The target was a Tox-REase-5 domain-containing protein from Actinomycetes.

Target sequence: MSSAARAYDAGAAGSRAGVAPALQYYKAGGNSLSQIKFDGFDAVNGVMIDRKVSVTTFNKTYRQATNQSLALEQNGYTGRWEVPTEAEAVRARRALGNLLITNIRVRVVP

Starting nanobody, numbered sequentially along the chain: QVQLQESGGGLVQAGGSLRLSCAVSGIIFSDNVMYWYRQAPGKQRELVAIITVNGVIIYADSAKGRFTISRDNTKNTVYLQMDNLKPEDTAVYYCNARRYFSSYWGQGTQVTVSS

A model of the two together, with the target as the first chain:
């Protein structure tokens, strides 16, 4: 992770240096716990926050969205992707929409 | 009643090919994102491929270049063409249909690749 990406990620609400909010979850059909980490956590509203310096339409983004959505559902939380520009938000919303994911929302945070 | 029925599994020599099918009834197939997963003995179930309602296709790295997912909304069926099969592809293969928080699984079909 670049220093710019680390700085952006650290600005997420509830972020702490060296400690990342995490969810335990079962991968689809799995029988052992896996862990997924987020950049921040809004405890009042139950929102796990992930900051993305860039959003691509590559397989990584789709796989990440799928895993995060499942983990959020299993733990009773929702997610927010925070991105620096509207261009990134358009790509993020498209990926989430193509997967029919509604428990992750996108916000532009310059 | 929702049913997902996988077929096309079996025993095949390394380097061979198989075509899996998953026939779906009891839901509006065209409204569902379709997934293929697999589970080898002693391992967690892992994603193989996704095909969305809009036709976007995503592969796991292990499947890229060898496997092809497709769907036929007129037959309510999703397919997985598996070419150049390797012993490490041996697993039970499951189809999964998701629409928002509704998720339905098939019973799986065994694929065994001998060396």
């Amino acid at each position: 992770m670049s220093s710019a990406a680390r700085a952006y990620d650290a600005g997420a609400a509830g972020s702490r240096a060296g400690v990342a909010p995490a969810l335990q979850y079962y991968k689809a059909g799995g029988n052992s716990l896996s862990q997924i980490k987020f950049d921040g956590f809004d405890a009042v509203n139950g929102v796990m926050i992930d900051r993305k310096v860039s959003v691509t339409t590559f397989n990584k983004t789709y796989r990440q969205a799928t895993n995060q959505s499942l983990a959020l559902e299993q733990n009773g939380y929702t997610g927010r992707w925070e991105v620096p520009t509207e261009a990134e938000a358009v790509r993020a919303r498209r990926a989430l929409g193509n997967l029919l994911i509604t428990n992750i929302r996108v916000r532009v945070v310059p | 009643q929702v049913q997902l029925q996988e077929s096309g599994g079996g025993l095949v020599q390394a380097g061979g090919s198989l075509r899996l099918s998953c026939a779906v009834s009891g839901i509006i197939f065209s409204d569902n994102v379709m997934y293929w997963y697999r589970q080898a003995p002693g391992k967690q179930r892992e994603l193989v491929a996704i095909i969305t309602v809009n036709g976007v296709i995503i592969y796991a790295d292990s499947a890229k270049g060898r496997f092809t997912i497709s769907r036929d909304n007129t037959k309510n069926t999703v397919y997985l063409q598996m070419d150049n099969l390797k012993p490490e592809d041996t697993a039970v293969y499951y189809c999964n249909a998701r629409r928002y928080f509704s998720s339905y699984w098939g019973q799986g079909t065994q694929v065994t690749v001998s060396s």

All structures and binding outcomes described here were computed, and none was measured in an experiment.

## Variant 1: Tyr100 and Ser102

Tyr100→Leu + Ser102→Gly, in the binder's CDR3, was predicted to diminish binding, so the starting design remained the parent. Tyr100 had rested against target Leu100 and Thr102, while Ser102 had no lasting contact. The variant could not be placed reliably on the target. Losing the aromatic ring or loosening the loop with glycine could each have contributed.

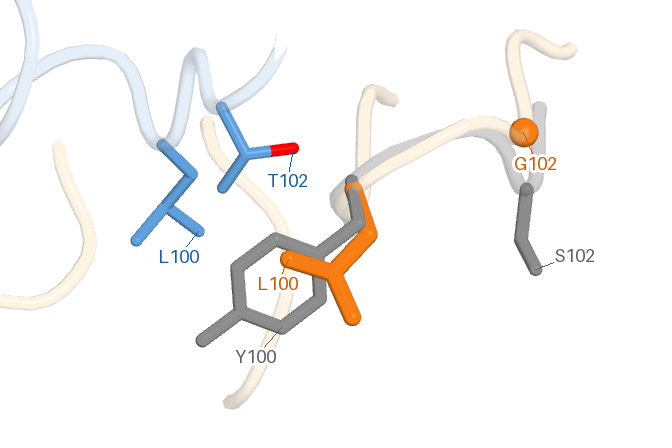
Tyr100→Leu + Ser102→Gly with target Leu100 and Thr102, showing old side chains in gray, new in orange and target residues in blue. Here and below, any dashes link polar atoms that lie close in one sampled model; only those that persist from model to model count as bonds in the text.

## Variant 2: Val33

The calculation disfavored Val33→Phe in CDR1. Valine had sat against target Leu99 and Leu100, and with phenylalanine no convincing complex emerged. Both side chains are hydrophobic, so the ring's bulk was the likelier problem.

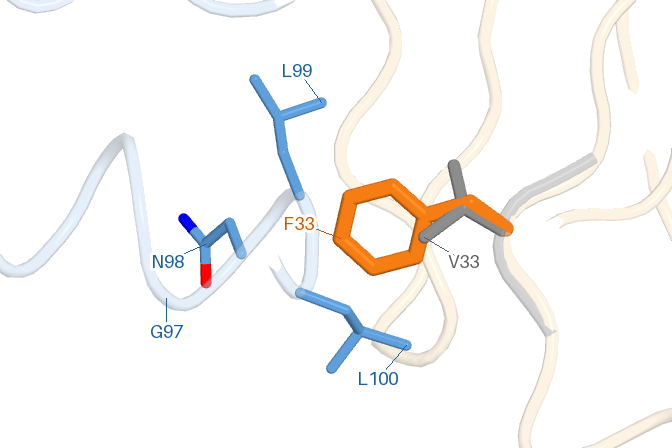
Val33→Phe overlaid on the parent's pose, with target Gly97, Asn98, Leu99 and Leu100.

## Variant 3: Tyr35 and Ile58

With Tyr35→Thr + Ile58→Val, the modelled interaction got stronger, and this variant became the parent. In CDR1, Tyr35 had only grazed target Thr66 and Leu99, and threonine made no persistent contact. In CDR2, valine kept isoleucine's packing against target Asn59 and Tyr62.

Elsewhere, binder Arg98 gained a hydrogen bond to the backbone of target Leu99. The smaller side chains may have let the surfaces settle together, though neither change was tested alone.

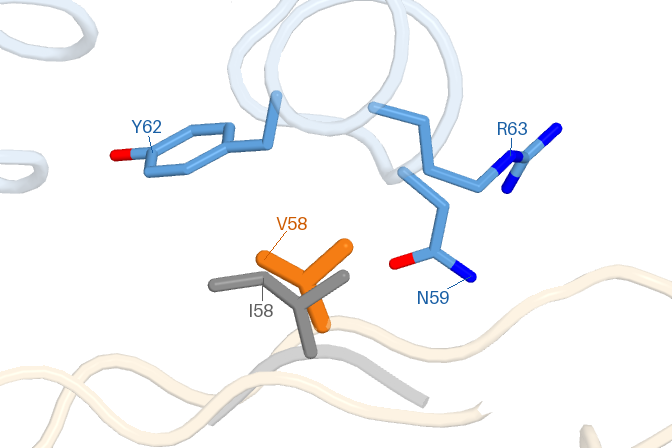
Ile58→Val beside target Asn59, Tyr62 and Arg63.

## Variant 4: Tyr100

Tyr100→Phe made the nanobody much less likely to bind, by the model. Phenylalanine retained the ring that had lain against target Leu100 and Thr102, yet the binder had no dependable placement. This suggested that the hydroxyl mattered, although the parent's contacts did not show why.

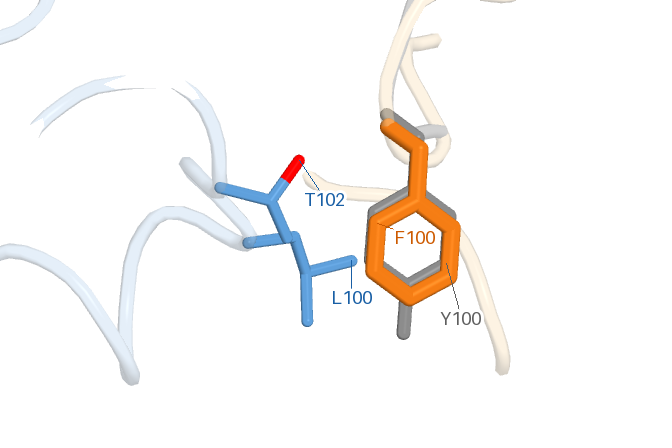
Tyr100→Phe beside target Leu100 and Thr102.

## Variant 5: Asn54 and Gly55

Asn54→Thr + Gly55→Asp, in CDR2, was predicted to boost binding, and both changes were carried forward. Threonine preserved asparagine's hydrogen bond to target Asn98, while position 55 had no stable contact before or after. The neighboring binder residue Val53 gained packing against target Leu100. A branched threonine and the replacement of a flexible glycine may have steadied the loop, but their contributions could not be separated.

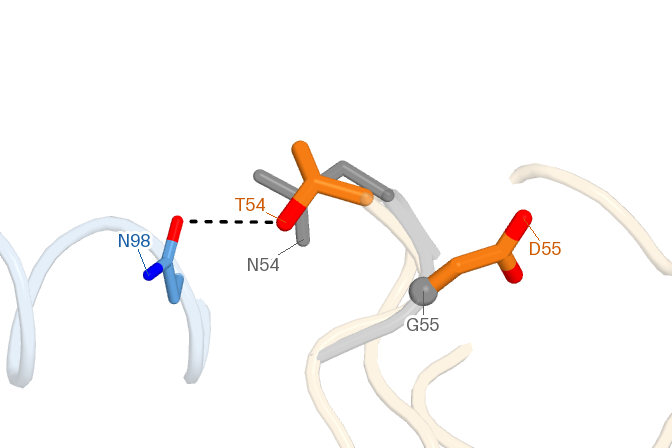
Asn54→Thr + Gly55→Asp with target Asn98.

## Variant 6: Ile57 and Tyr100

Ile57→Glu + Tyr100→Gly was strongly disfavored by the calculation. Ile57 in CDR2 had only brushed target Phe58 and Asn59, whereas glycine removed the entire side chain that met target Leu100 and Thr102. No credible binding arrangement remained, and the lost tyrosine was the more plausible cause.

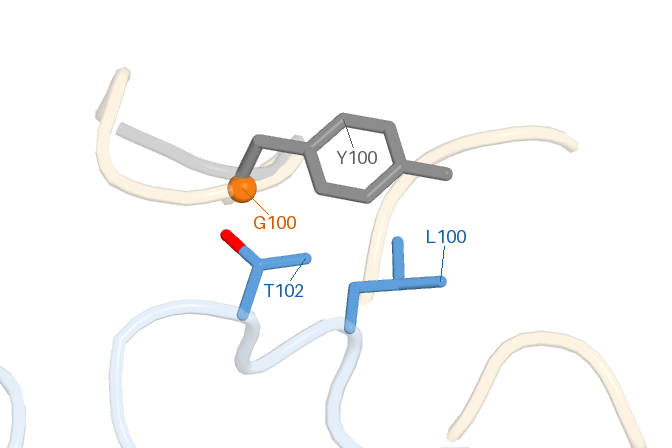
Tyr100→Gly superimposed on the parent's pose, with target Leu100 and Thr102.

## Variant 7: Ile50 and Tyr100

The modelled interaction became far weaker with Ile50→Phe + Tyr100→Leu. Ile50 in CDR2 had pressed against target Leu99, next to the tyrosine's site on target Leu100 and Thr102. The variant's position on the target was uncertain. Crowding at position 50, loss of the ring at 100, or both could have been responsible.

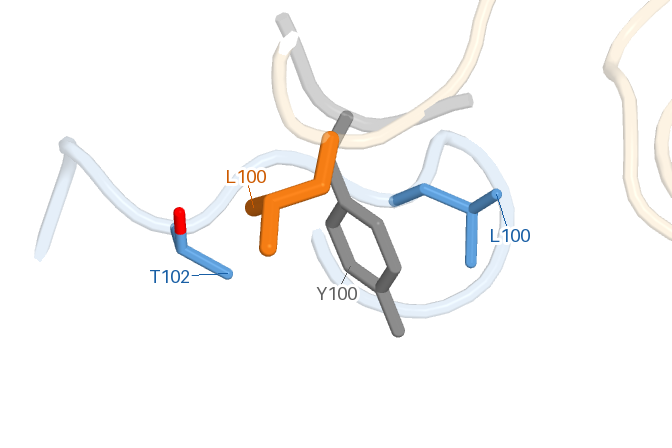
Tyr100→Leu overlaid on the parent's pose, with target Leu100 and Thr102.

## Variant 8: Thr52

Thr52→His in CDR2 was predicted to be very harmful. The small threonine had fitted against target Asn98, and histidine left the model without a trustworthy complex. An imidazole ring probably needed more room than this site offered.

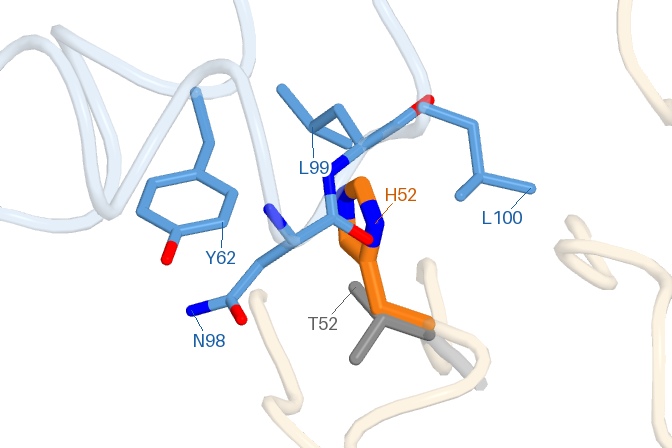
Thr52→His placed on the parent's pose, with target Tyr62, Asn98, Leu99 and Leu100.

## Variant 9: Val56

Val56→Tyr, also in CDR2, sharply diminished predicted binding. Valine had nestled against target Phe58 and Tyr62. Although aromatic neighbors can welcome another ring, the variant found no reliable fit, suggesting that this patch suited a compact aliphatic group.

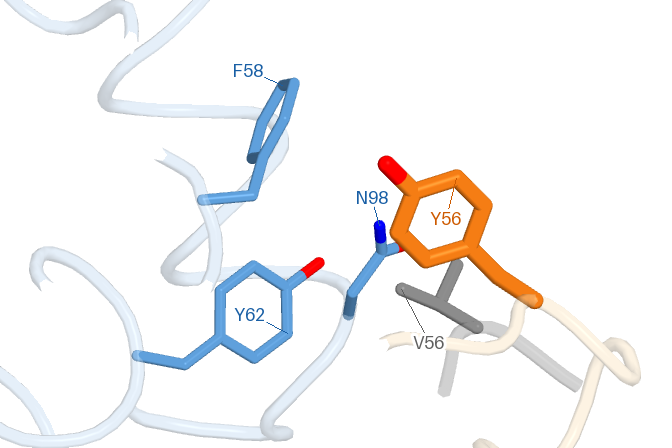
Val56→Tyr with target Phe58, Tyr62 and Asn98.

## Variant 10: Arg98 and Tyr100

By the model, Arg98→Glu + Tyr100→Phe in CDR3 left the nanobody far less likely to bind. No well-defined complex formed. Glutamate reversed the charge and could not donate arginine's hydrogen bond to the backbone of target Leu99. However, Tyr100→Phe had been very damaging alone, so the cost of glutamate remained unknown.

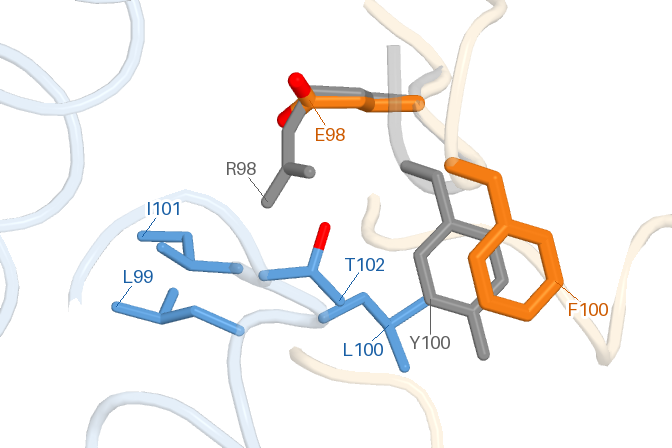
Arg98→Glu + Tyr100→Phe overlaid on the parent's pose, with target Leu99, Leu100, Ile101 and Thr102.

## Variant 11: Val53 and Thr54

The calculation heavily disfavored Val53→Thr + Thr54→Leu. The first change put a hydroxyl where valine had met target Leu100, and the second removed the hydroxyl available to hydrogen-bond with target Asn98. The binder could no longer be positioned with confidence. Either mismatch in polarity might have explained this.

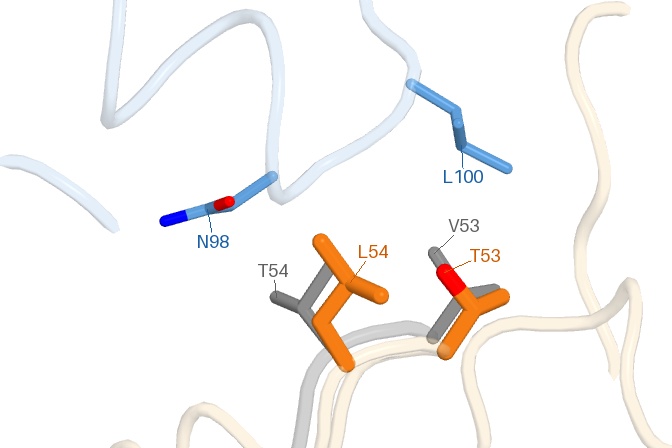
Val53→Thr + Thr54→Leu superimposed on the parent's pose, with target Asn98 and Leu100.

## Variant 12: Phe101

Phe101→Ala in CDR3 weakened the modelled interaction. The ring had lain against target Glu73 and Asn103, and alanine kept no regular contact. Binder Arg98 gained a hydrogen bond to the backbone of target Leu100, but this apparently did not make up for the lost packing.

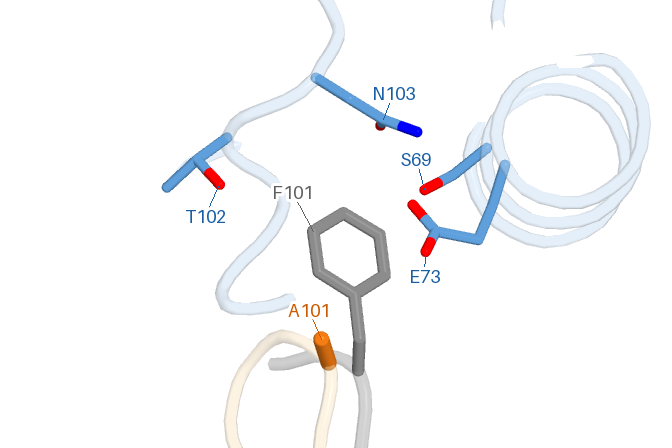
Phe101→Ala with target Ser69, Glu73, Thr102 and Asn103.

## Variant 13: Ile57

Ile57→Glu alone was predicted to be helpful and gave the new parent. Isoleucine had lightly touched target Phe58 and Asn59, and glutamate only skimmed the latter. Meanwhile, binder Thr52 gained packing against target Tyr62.

Glutamate formed no salt bridge with the target, so the benefit was probably indirect, perhaps a small adjustment of CDR2 around a side chain better suited to water. The result also pointed to Tyr100→Gly as the damaging change in variant 6.

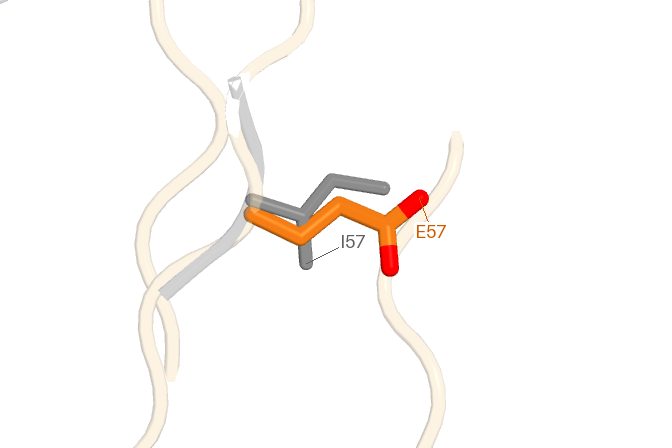
Ile57→Glu, with no target residue near enough to be drawn.

## Variant 14: Val58 and Tyr59

Predicted binding fell steeply with Val58→Gly + Tyr59→Asn in CDR2. Valine's packing against target Asn59 and Tyr62 dwindled to a glancing contact with that asparagine. Binder Tyr59 had made backbone hydrogen bonds to target Asn59 and Arg63, and its replacement lost the link to Arg63. Both positions gave up contacts, so neither could be blamed alone.

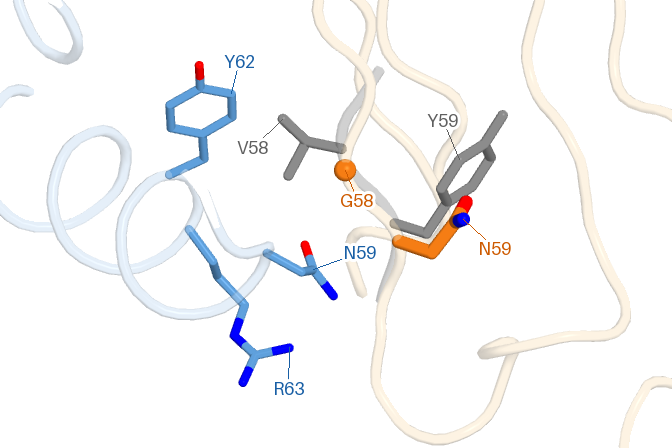
Val58→Gly + Tyr59→Asn with target Asn59, Tyr62 and Arg63.

## Variant 15: Val58 and Arg99

Val58→Asn + Arg99→Ile made the modelled interaction much weaker. The binder sat differently on the target, and the polar asparagine did not maintain valine's packing against target Asn59 and Tyr62. In CDR3, isoleucine lost arginine's marginal contact with target Leu100. Position 58 had more to lose, although the pairing left the cause open.

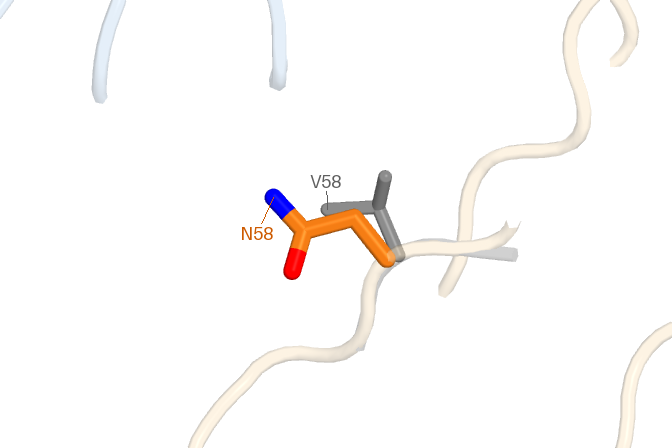
Val58→Asn with the parent overlaid on the new pose and no target residue close enough to draw.

## Variant 16: Arg98

Arg98→Lys was predicted to diminish binding greatly. Lysine kept the positive charge but lost the hydrogen bond to the backbone of target Leu99, merely grazing target Leu100. Binder Phe101 also lost its packing against target Asn103. Charge alone therefore seemed insufficient, and arginine's reach and flat guanidinium group may have helped hold CDR3 in place.

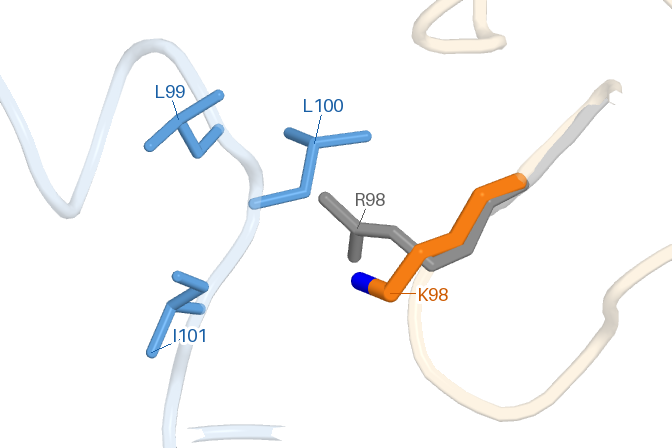
Arg98→Lys with target Leu99, Leu100 and Ile101.

## Variant 17: Arg98

Arg98→Met was strongly disfavored in the calculation. Methionine offered a long side chain but no donor for the backbone of target Leu99, and the model reached no clear binding arrangement. Together with the lysine result, this suggested a need for arginine's particular hydrogen-bonding geometry.

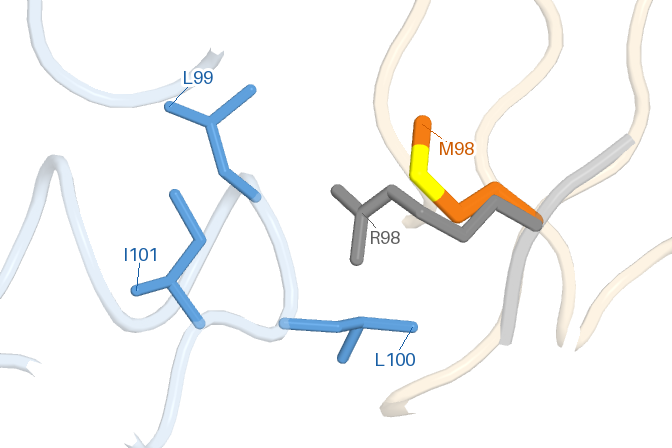
Arg98→Met placed on the parent's pose, with target Leu99, Leu100 and Ile101.

## Variant 18: Val58

With Val58→Leu, the model rated binding far less likely. Valine's fit against target Asn59 and Tyr62 gave way to an uncertain complex. Isoleucine, which is the same size as leucine, had packed there in the starting design, so shape was a better explanation than volume. Valine and isoleucine both branch next to the backbone, whereas leucine branches farther out.

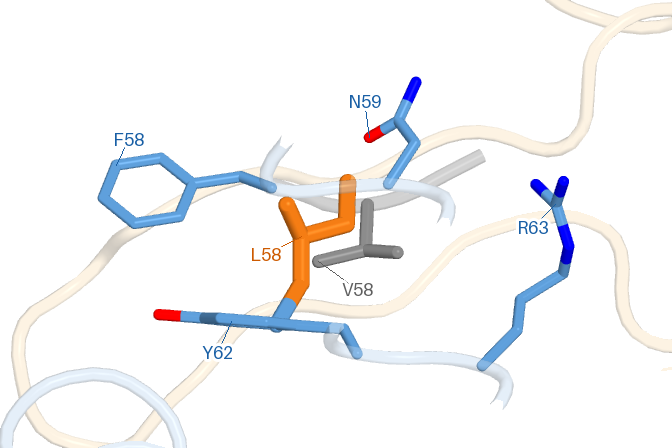
Val58→Leu with target Phe58, Asn59, Tyr62 and Arg63.

## Variant 19: Tyr100 and Phe101

Tyr100→Met + Phe101→Lys was predicted to be severely harmful. Methionine only brushed target Leu100 and Thr102, where tyrosine had packed. Lysine traded phenylalanine's packing against target Glu73 and Asn103 for a faint contact with Glu73, forming no salt bridge despite their opposite charges. Flexible chains appeared to be poor substitutes for this pair of rings.

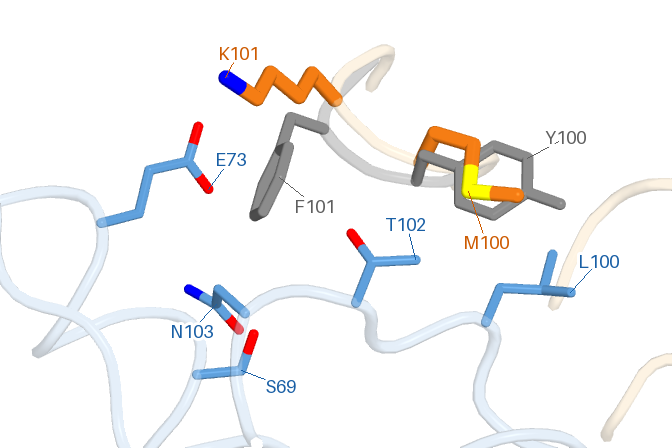
Tyr100→Met + Phe101→Lys with target Ser69, Glu73, Leu100, Thr102 and Asn103.

## The resulting design

Variant 13 was the best overall, carrying Tyr35→Thr + Asn54→Thr + Gly55→Asp + Ile57→Glu + Ile58→Val. Its predicted binding was far better than the starting design's, though confidence in the modelled interface was moderate.

Final sequence: QVQLQESGGGLVQAGGSLRLSCAVSGIIFSDNVMTWYRQAPGKQRELVAIITVTDVEVYADSAKGRFTISRDNTKNTVYLQMDNLKPEDTAVYYCNARRYFSSYWGQGTQVTVSS

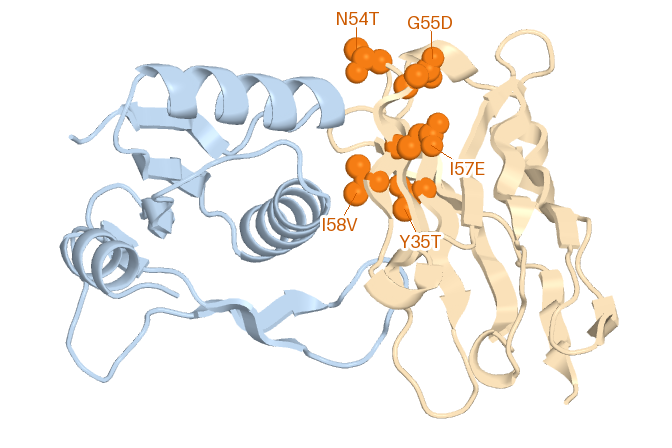
The whole final complex, with the target in pale blue, the binder in pale orange and side chains that differ from the start as orange spheres.

## What this target wants from a binder

The predictions favored a close fit around the target stretch from Asn98 to Asn103. Binder Val33, Ile50 and Val53 supplied compact hydrophobic surfaces for target Leu99 and Leu100. The small, polar binder residues Thr52 and Thr54 met target Asn98, with Thr54 providing a hydrogen bond. In CDR3, the model preferred arginine at 98 to bond with the target backbone, tyrosine at 100 against target Leu100 and Thr102, and phenylalanine at 101 against target Glu73 and Asn103.

Along the target helix bearing Asn59, Tyr62 and Arg63, the favored binder packed with the short, branched Val56 and Val58 and made backbone hydrogen bonds through Tyr59. Its framework added a salt bridge from Asp61 and packing from Leu47 at target Arg63, while Tyr37, Arg45 and Trp105 covered the target loop at Ala28 and Gly29. These framework positions were never varied.

The calculations argued against rings at binder positions 33, 52 and 56, leucine at 58, alanine at 101, and even conservative replacements of Arg98 or Tyr100. They favored variants that kept the main contacts while trimming side chains or placing polar ones where the binder made little contact with the target.